# Side-chain replacements in a minibinder for a Xanthomonadales response regulator

The target is a response regulator from a Xanthomonadales bacterium, or possibly one domain of it: MTVPLLRSQAAILVVDDDPDILDLVEILVSEAGLQPHCHADGDSALAALDRGDCEPALALLDILMPVMDGHELADALRQRRPQLPILFVSGFSPRRVSISDEGGPTALLHKPFRPQQLLEQIRLLLEQV

The starting minibinder has 69 residues: SPFDELVDVIYNIIKRKSEEAGLDEEDVEELFSELAEVRKSGSLGDLIRVYKKFKRLMREREEEQERRQ

A model of the two together, with the target as the first chain:
Amino acid sequence: MTVPLLRSQAAILVVDDDPDILDLVEILVSEAGLQPHCHADGDSALAALDRGDCEPALALLDILMPVMDGHELADALRQRRPQLPILFVSGFSPRRVSISDEGGPTALLHKPFRPQQLLEQIRLLLEQV
Amino acid sequence: SPFDELVDVIYNIIKRKSEEAGLDEEDVEELFSELAEVRKSGSLGDLIRVYKKFKRLMREREEEQERRQ
């Protein structure tokens, strides 16, 4: 008997320089039956992707991060995986997120977010792929 | 509030899984007491710490059950 595993163990790349947010998202994603791959910065996330340590079904990116912000990271991810769904998370950003549909699905979630909001956005983006 | 909702989510996860695993009642009562303090403090770091303590207790319970087999 073959058990369908589509989307039940989908890998979610999570990048946020706030360790408490990173831990919270890891908890919520894991409890939803998904596989979180968490990184504190974009360089670490890109290195893991390049080594083949992660094949993400979706990237969840904080926008305001030092050195490489979420927009720069999204561009780098989309160069490697052009159709990768991206969910941006923003507390306050003087830089507006310009939603371009030239790549894969893109959405924005504002901090503070409710647990159900996060999981619903992830679900919606995963269904578009 | 959004933080209270996070605490409620964590509380419900702990309650459900601790009952399924049969965690020691005293340990569970301590976890819920700590969550009540977290709700007062509003500290996300403290919320995460309580959850990690719960995960450690669950791991210890699983290992105990494996040894009894």
């Amino acid at each position: 008997m073959t058990v369908p595993l589509l989307r039940s163990q989908a890998a979610i790349l999570v990048v946020d320089d706030d360790p408490d947010i990173l831990d919270l998202v890891e908890i919520l994603v894991s409890e939803a039956g998904l596989q979180p791959h968490c990184h504190a910065d974009g360089d670490s996330a890109l290195a893991a992707l390049d080594r083949g340590d992660c094949e993400p079904a979706l990237a969840l990116l904080d926008i305001l991060m030092p050195v490489m912000d979420g927009h720069e990271l999204a561009d780098a991810l989309r160069q490697r995986r052009p159709q990768l769904p991206i969910l941006f998370v923003s507390g306050f950003s003087p830089r507006r997120v310009s939603i371009s549909d030239e790549g894969g699905p893109t959405a924005l979630l504002h901090k503070p977010f409710r647990p159900q909001q996060l999981l619903e956005q992830i679900r919606l983006l995963l269904e578009q792929v | 509030s959004p933080f209270d909702e996070l605490v409620d989510v964590i509380y419900n996860i702990i309650k459900r899984k601790s009952e399924e695993a049969g965690l020691d009642e005293e340990d569970v009562e301590e976890l819920f007491s700590e969550l009540a303090e977290v709700r007062k403090s509003g500290s996300l770091g403290d919320l995460i710490r309580v959850y990690k303590k719960f995960k450690r207790l669950m791991r210890e319970r699983e290992e105990e059950q494996e040894r009894r087999q």

The target site combines helical residues (acidic Asp20, Asp23 and Glu31; nonpolar Ile21, Leu24, Ile27, Leu28 and Pro115) with loop residues Pro112, Phe113 and Arg114. The binder meets it with helices 1 and 3. All structures and binding effects here are computed, not measured. Each round is compared with the running best, initially the starting design.

## Round 1: V9S and K17L

How does binding shift, if at all, with V9S and K17L?

Prediction: It shifts downward. In binder helix 1, Val9 rests against target Pro115 and Lys17 forms a salt bridge with target Glu31. Polar Ser9 only grazes the proline, and uncharged Leu17 cannot make the bridge. Either loss could matter.

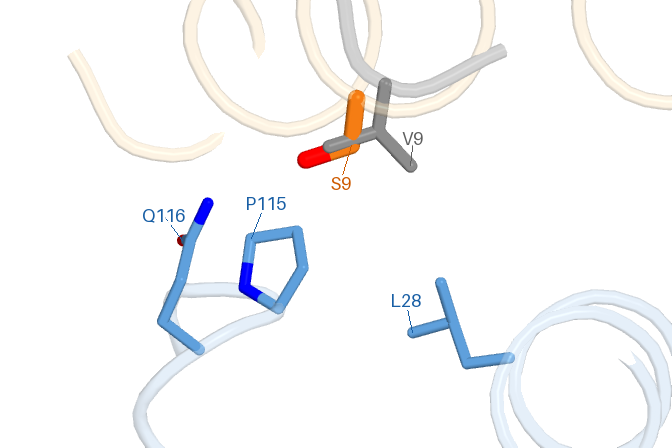
V9S near target Leu28, Pro115 and Gln116, with the old side chain gray, the new one orange and target residues blue. The close-ups each come from a single predicted structure, whose polar contacts are dashed; the text follows the consensus of the predictions, so the two can differ.

## Round 2: E5R and R16A

How do E5R and R16A alter the interaction?

Prediction: Its strength stays about the same, though the pose changes. Binder Glu5 in helix 1 lies against target Arg114 and pairs with its charge, whereas Arg5 pairs with target Glu31. Binder Ala16 loses the arginine's faint contact with Glu31. Neither replacement is kept.

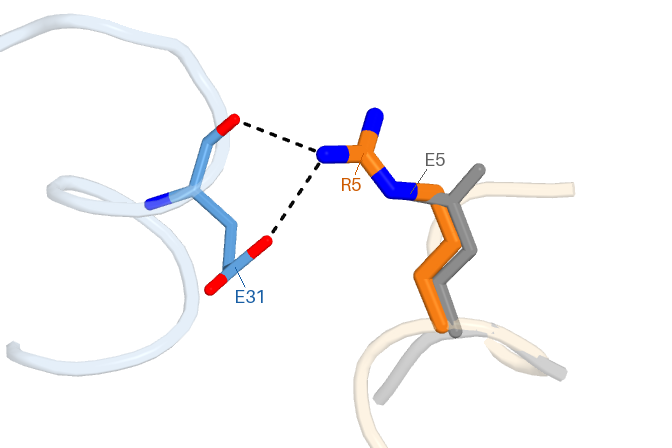
E5R and target Glu31, with the old binder laid onto the new pose.

## Round 3: E5F and Y51F

Are E5F and Y51F worth making?

Prediction: Probably not, as binding falls steeply. Phenylalanine removes the charge that binder Glu5 offers target Arg114, and the hydroxyl of binder Tyr51, which sits in helix 3 against target Ile27. No reliable pose emerges to show which matters.

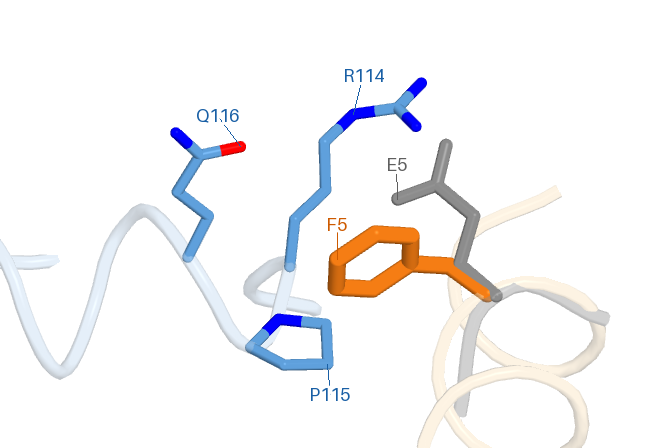
E5F near target Arg114, Pro115 and Gln116, with the variant laid onto the earlier pose.

## Round 4: P2V

Is binding tighter or looser after P2V?

Prediction: Tighter. At the start of helix 1, binder Pro2 touches target Pro112, while Val2 also reaches Phe113 and Arg114. The branched nonpolar side chain seems to cover this loop better. P2V enters the running best.

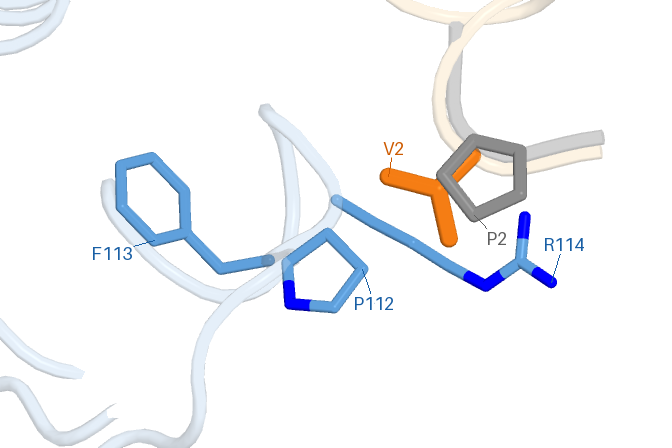
P2V beside target Pro112, Phe113 and Arg114.

## Round 5: E5D and I13L

Do E5D and I13L compromise binding?

Prediction: Yes, severely. The shorter binder Asp5 keeps the salt bridge to target Arg114 but no longer lies against that residue. Binder Leu13, in helix 1, touches target Glu31 as isoleucine does. The lost packing may contribute, but the replacements are not tested separately.

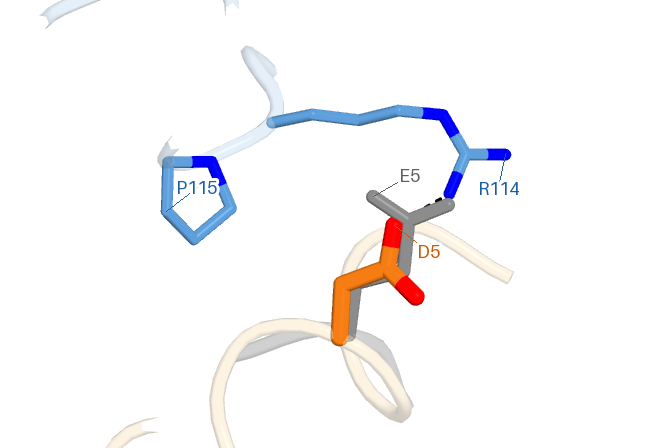
E5D near target Arg114 and Pro115.

## Round 6: E5M

Which way, if any, does E5M move binding?

Prediction: Far downward. Methionine cannot reproduce binder Glu5's salt bridge with target Arg114, but without a trustworthy pose the cause remains uncertain.

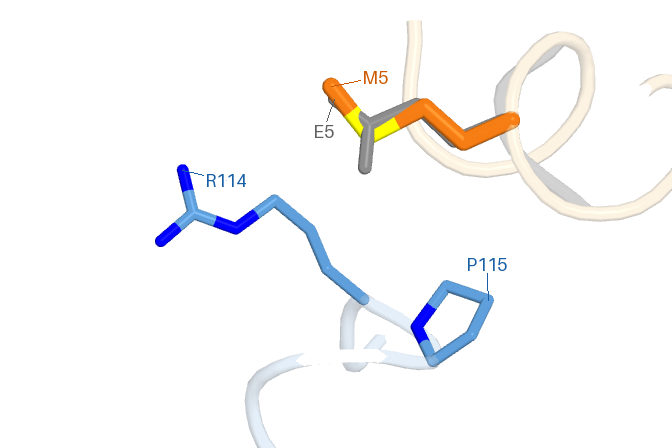
E5M near target Arg114 and Pro115.

## Round 7: G45H and E62I

What do G45H and E62I do to the interaction?

Prediction: They enhance it. In helix 3, binder Gly45 scarcely reaches target Asp20, whereas His45 presses against it and forms a hydrogen bond. Binder position 62, farther along that helix, makes no lasting contact either way, and binder Val2 loses touch with target Phe113. Histidine is the likelier contributor, though untested alone. Both replacements join the running best.

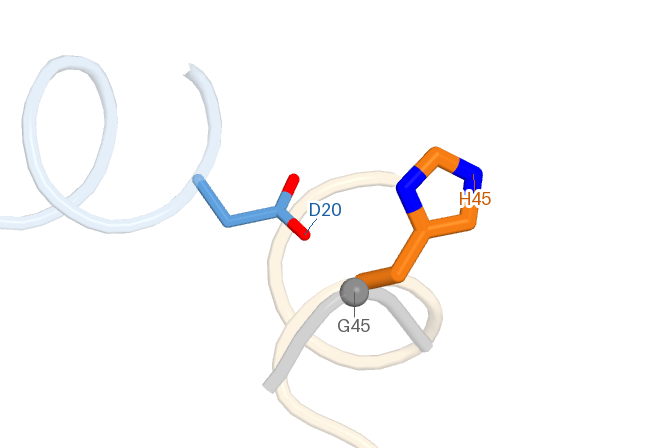
G45H beside target Asp20.

## Round 8: E25P

Is E25P worthwhile?

Prediction: Not for binding, which hardly changes. Binder position 25 lies in helix 2, and neither glutamate nor proline holds a contact with the target. E25P is not kept.

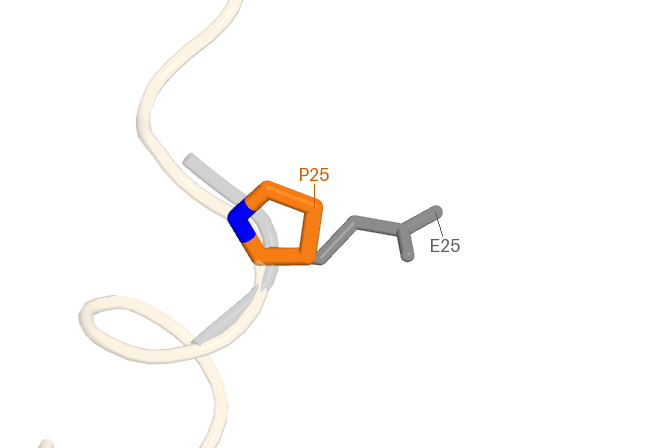
E25P, with no target residue close enough to draw.

## Round 9: L6Q and V9A

Do L6Q and V9A tighten or loosen binding?

Prediction: They tighten it greatly. In helix 1, binder Gln6 preserves leucine's contacts with target Leu24 and Pro115, and its amide adds a hydrogen bond to the backbone of target Phe113. Binder Ala9 still touches Pro115, and binder Val2 regains Phe113. The smaller alanine may let the helix settle where that bond can form, but the credit belongs to the pair. Both enter the running best.

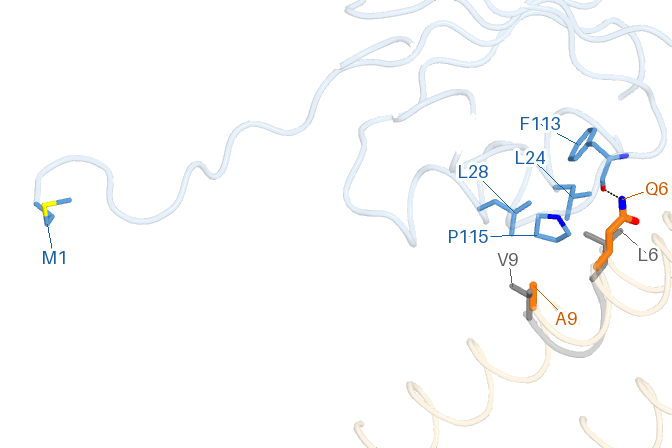
L6Q and V9A among target Met1, Leu24, Leu28, Phe113 and Pro115.

## Round 10: I48M

Does I48M compromise binding?

Prediction: No, binding is about the same. Binder Ile48 in helix 3 touches target Asp20, Asp23 and Leu24, and the longer methionine also reaches Ile27. The extra contact brings no evident benefit, so isoleucine stays.

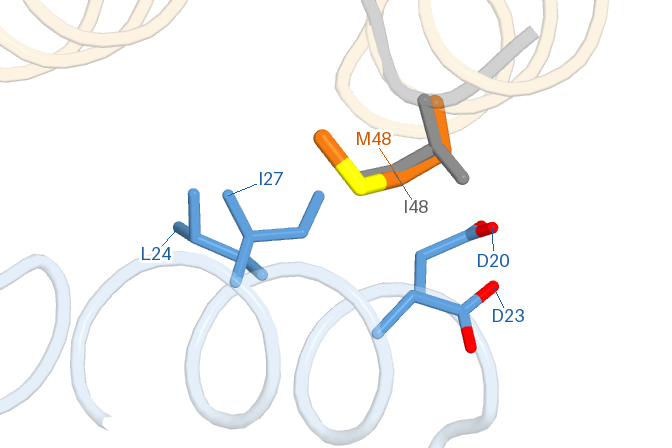
I48M against target Asp20, Asp23, Leu24 and Ile27.

## Round 11: Y51F

Does binding shift with Y51F?

Prediction: Not appreciably. Binder Phe51 rests on target Ile27 as tyrosine does, suggesting that the hydroxyl is dispensable. This points toward E5F in round 3, although the surrounding design differs. Tyrosine stays.

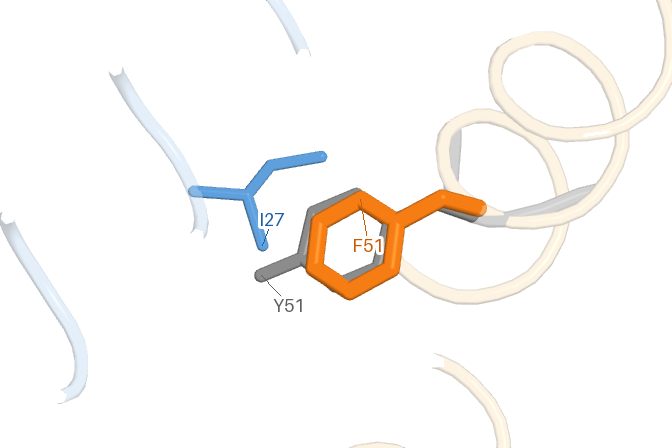
Y51F against target Ile27.

## Round 12: E5H and Q6E

How do E5H and Q6E affect the interaction?

Prediction: They diminish it sharply. Binder His5 touches target Arg114 without a salt bridge. Binder Glu6 keeps its packing but loses the bond to the target Phe113 backbone, plausibly because a carboxylate cannot donate a hydrogen bond. Binder Leu44 and Ile48 also lose contact with target Leu24 and Asp20, respectively.

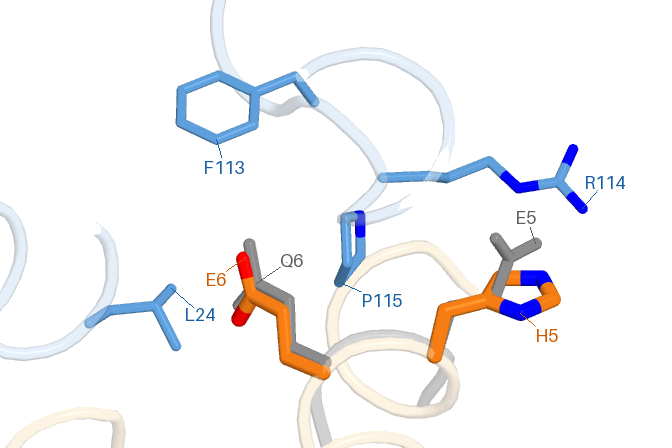
Q6E and E5H near target Leu24, Phe113, Arg114 and Pro115.

## Round 13: A9G and I13A

Are A9G and I13A worth adopting?

Prediction: Probably not, since binding drops a long way. Binder Gly9 lacks the methyl group that touches target Pro115, while binder Ala13 still meets target Glu31 with a smaller side chain. Reduced packing and glycine's tendency to destabilize helices could both contribute.

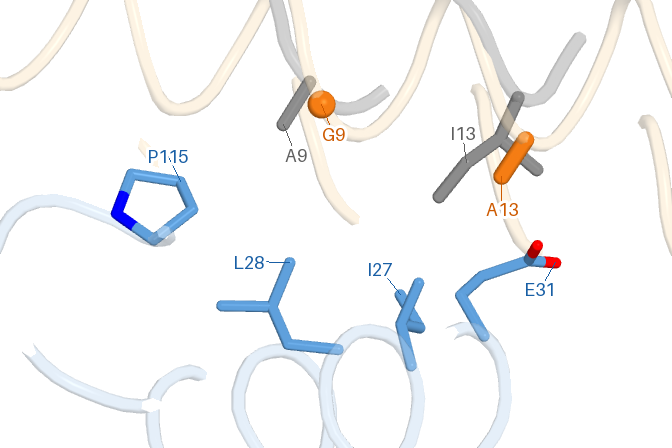
I13A and A9G near target Ile27, Leu28, Glu31 and Pro115.

## Round 14: V2W and H45R

Is binding tighter or looser with V2W and H45R?

Prediction: Much looser. Binder Trp2 gains target Leu24 and a hydrogen bond to the Phe113 backbone, but gives up Arg114. Binder Arg45 only brushes target Asp20, losing histidine's hydrogen bond despite its complementary charge. Binder Tyr51 gains a hydrogen bond to target Glu31, while binder Ile10, Arg16 and Ile48 lose contacts. The larger side chains may unsettle the whole interface.

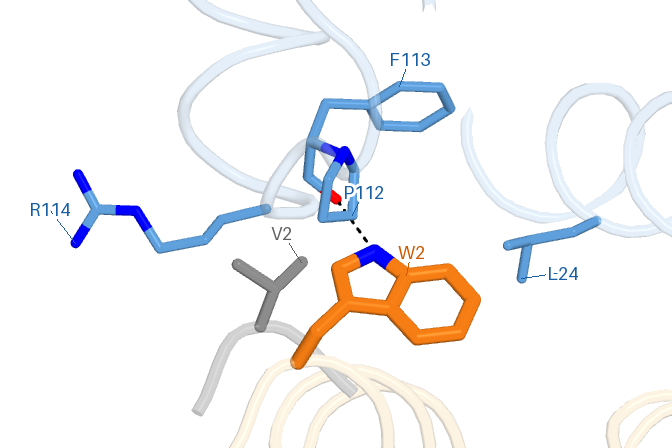
V2W near target Leu24, Pro112, Phe113 and Arg114.

## Round 15: K17S

Does K17S compromise binding?

Prediction: No, binding is essentially intact. Binder Ser17 loses lysine's salt bridge to target Glu31, but binder Arg16 also pairs with that glutamate in the running best and may suffice. This hints that V9S matters more in round 1, albeit in a different design. Lysine stays.

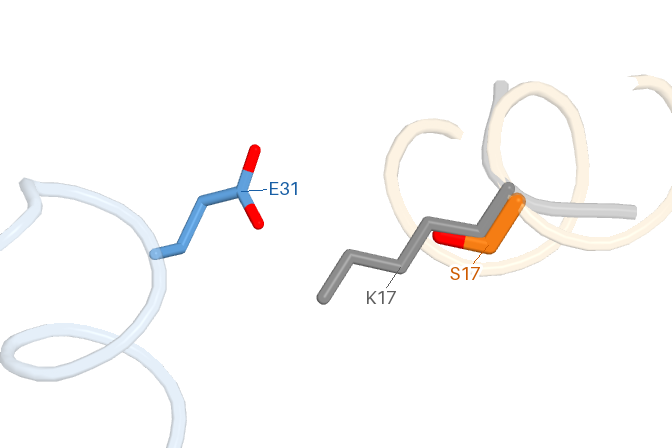
K17S near target Glu31.

## Round 16: Y51K

What shift in binding, if any, follows Y51K?

Prediction: A large downward one, with no dependable pose. Since phenylalanine is tolerated at binder position 51, a likely explanation is that flexible, charged lysine covers target Ile27 poorly compared with an aromatic ring.

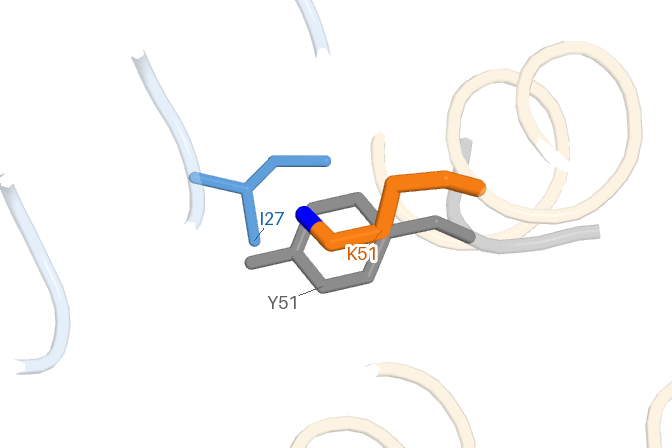
Y51K near target Ile27.

## Round 17: Y51K and K52L

How does the interaction respond to Y51K and K52L together?

Prediction: It weakens greatly, and the pose is again uncertain. Besides losing the ring over target Ile27, the binder loses the charge with which Lys52, in helix 3, pairs with target Asp23. Y51K alone produces a similar result, so the effect of K52L is unknown.

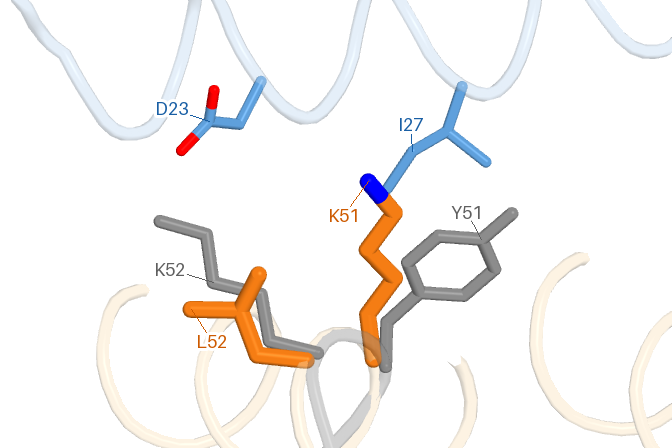
Y51K and K52L near target Asp23 and Ile27, with the variant laid onto the earlier pose.

## Round 18: E5Y and K17R

Is there anything to gain from E5Y and K17R?

Prediction: No real change in binding. Binder Tyr5 lies against target Arg114 without a salt bridge, and binder Arg17 maintains the bridge to target Glu31. An acid at position 5 thus appears optional here, though the contacts do not explain why this pair fares better than other variants lacking one. Neither replacement is kept.

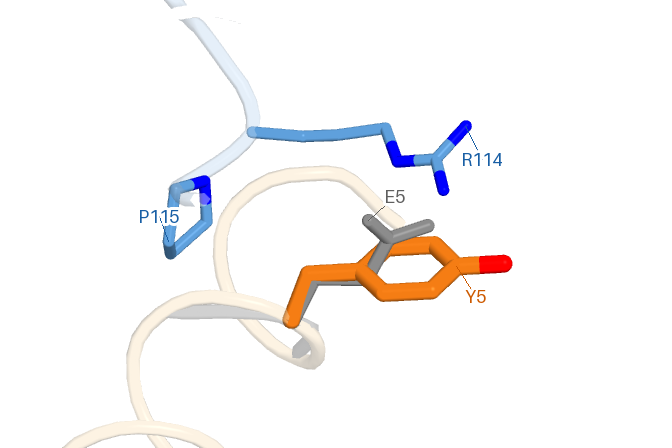
E5Y near target Arg114 and Pro115.

## The resulting design

The overall best carries P2V, L6Q, V9A, G45H and E62I. It has a confidently modelled interface and is predicted to bind far better than the start.

Its sequence is: SVFDEQVDAIYNIIKRKSEEAGLDEEDVEELFSELAEVRKSGSLHDLIRVYKKFKRLMRERIEEQERRQ

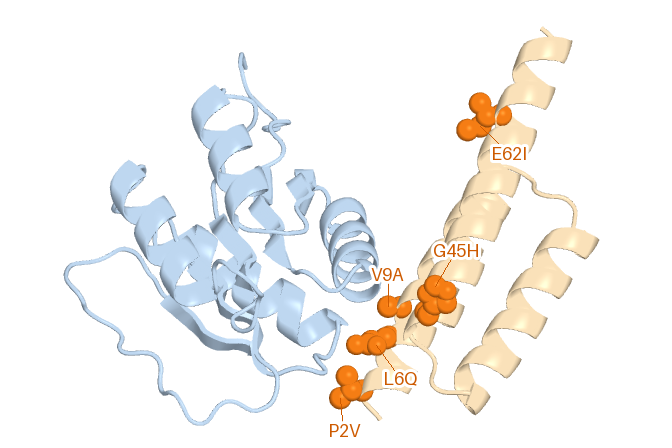
The final complex, with the target pale blue, the binder pale orange and side chains that differ from the start as orange spheres.

## What this target asks of a binder

In binder helix 1, the predictions favor valine at position 2 against the target's loop, glutamine at 6 to bond with the target Phe113 backbone, and alanine at 9 against target Pro115. Glutamate is the best-supported choice at 5, opposite target Arg114. Binder Ile10 and Ile13 pack against target Ile27 and Glu31, respectively, and basic residues at 16 and 17 complement Glu31, although the one at 17 appears dispensable.

In helix 3, they favor histidine at 45 for target Asp20, isoleucine or methionine at 48 near target Leu24, and an aromatic ring at 51 over target Ile27. Binder Leu44 adds nonpolar packing, and Lys52 pairs with target Asp23.

The predictions argue against methionine at 5 and lysine at 51, each tested alone. Evidence from pairs also discourages shrinking positions 9 and 13 together, enlarging 2 and 45 together, and giving up the hydrogen-bond donor at 6.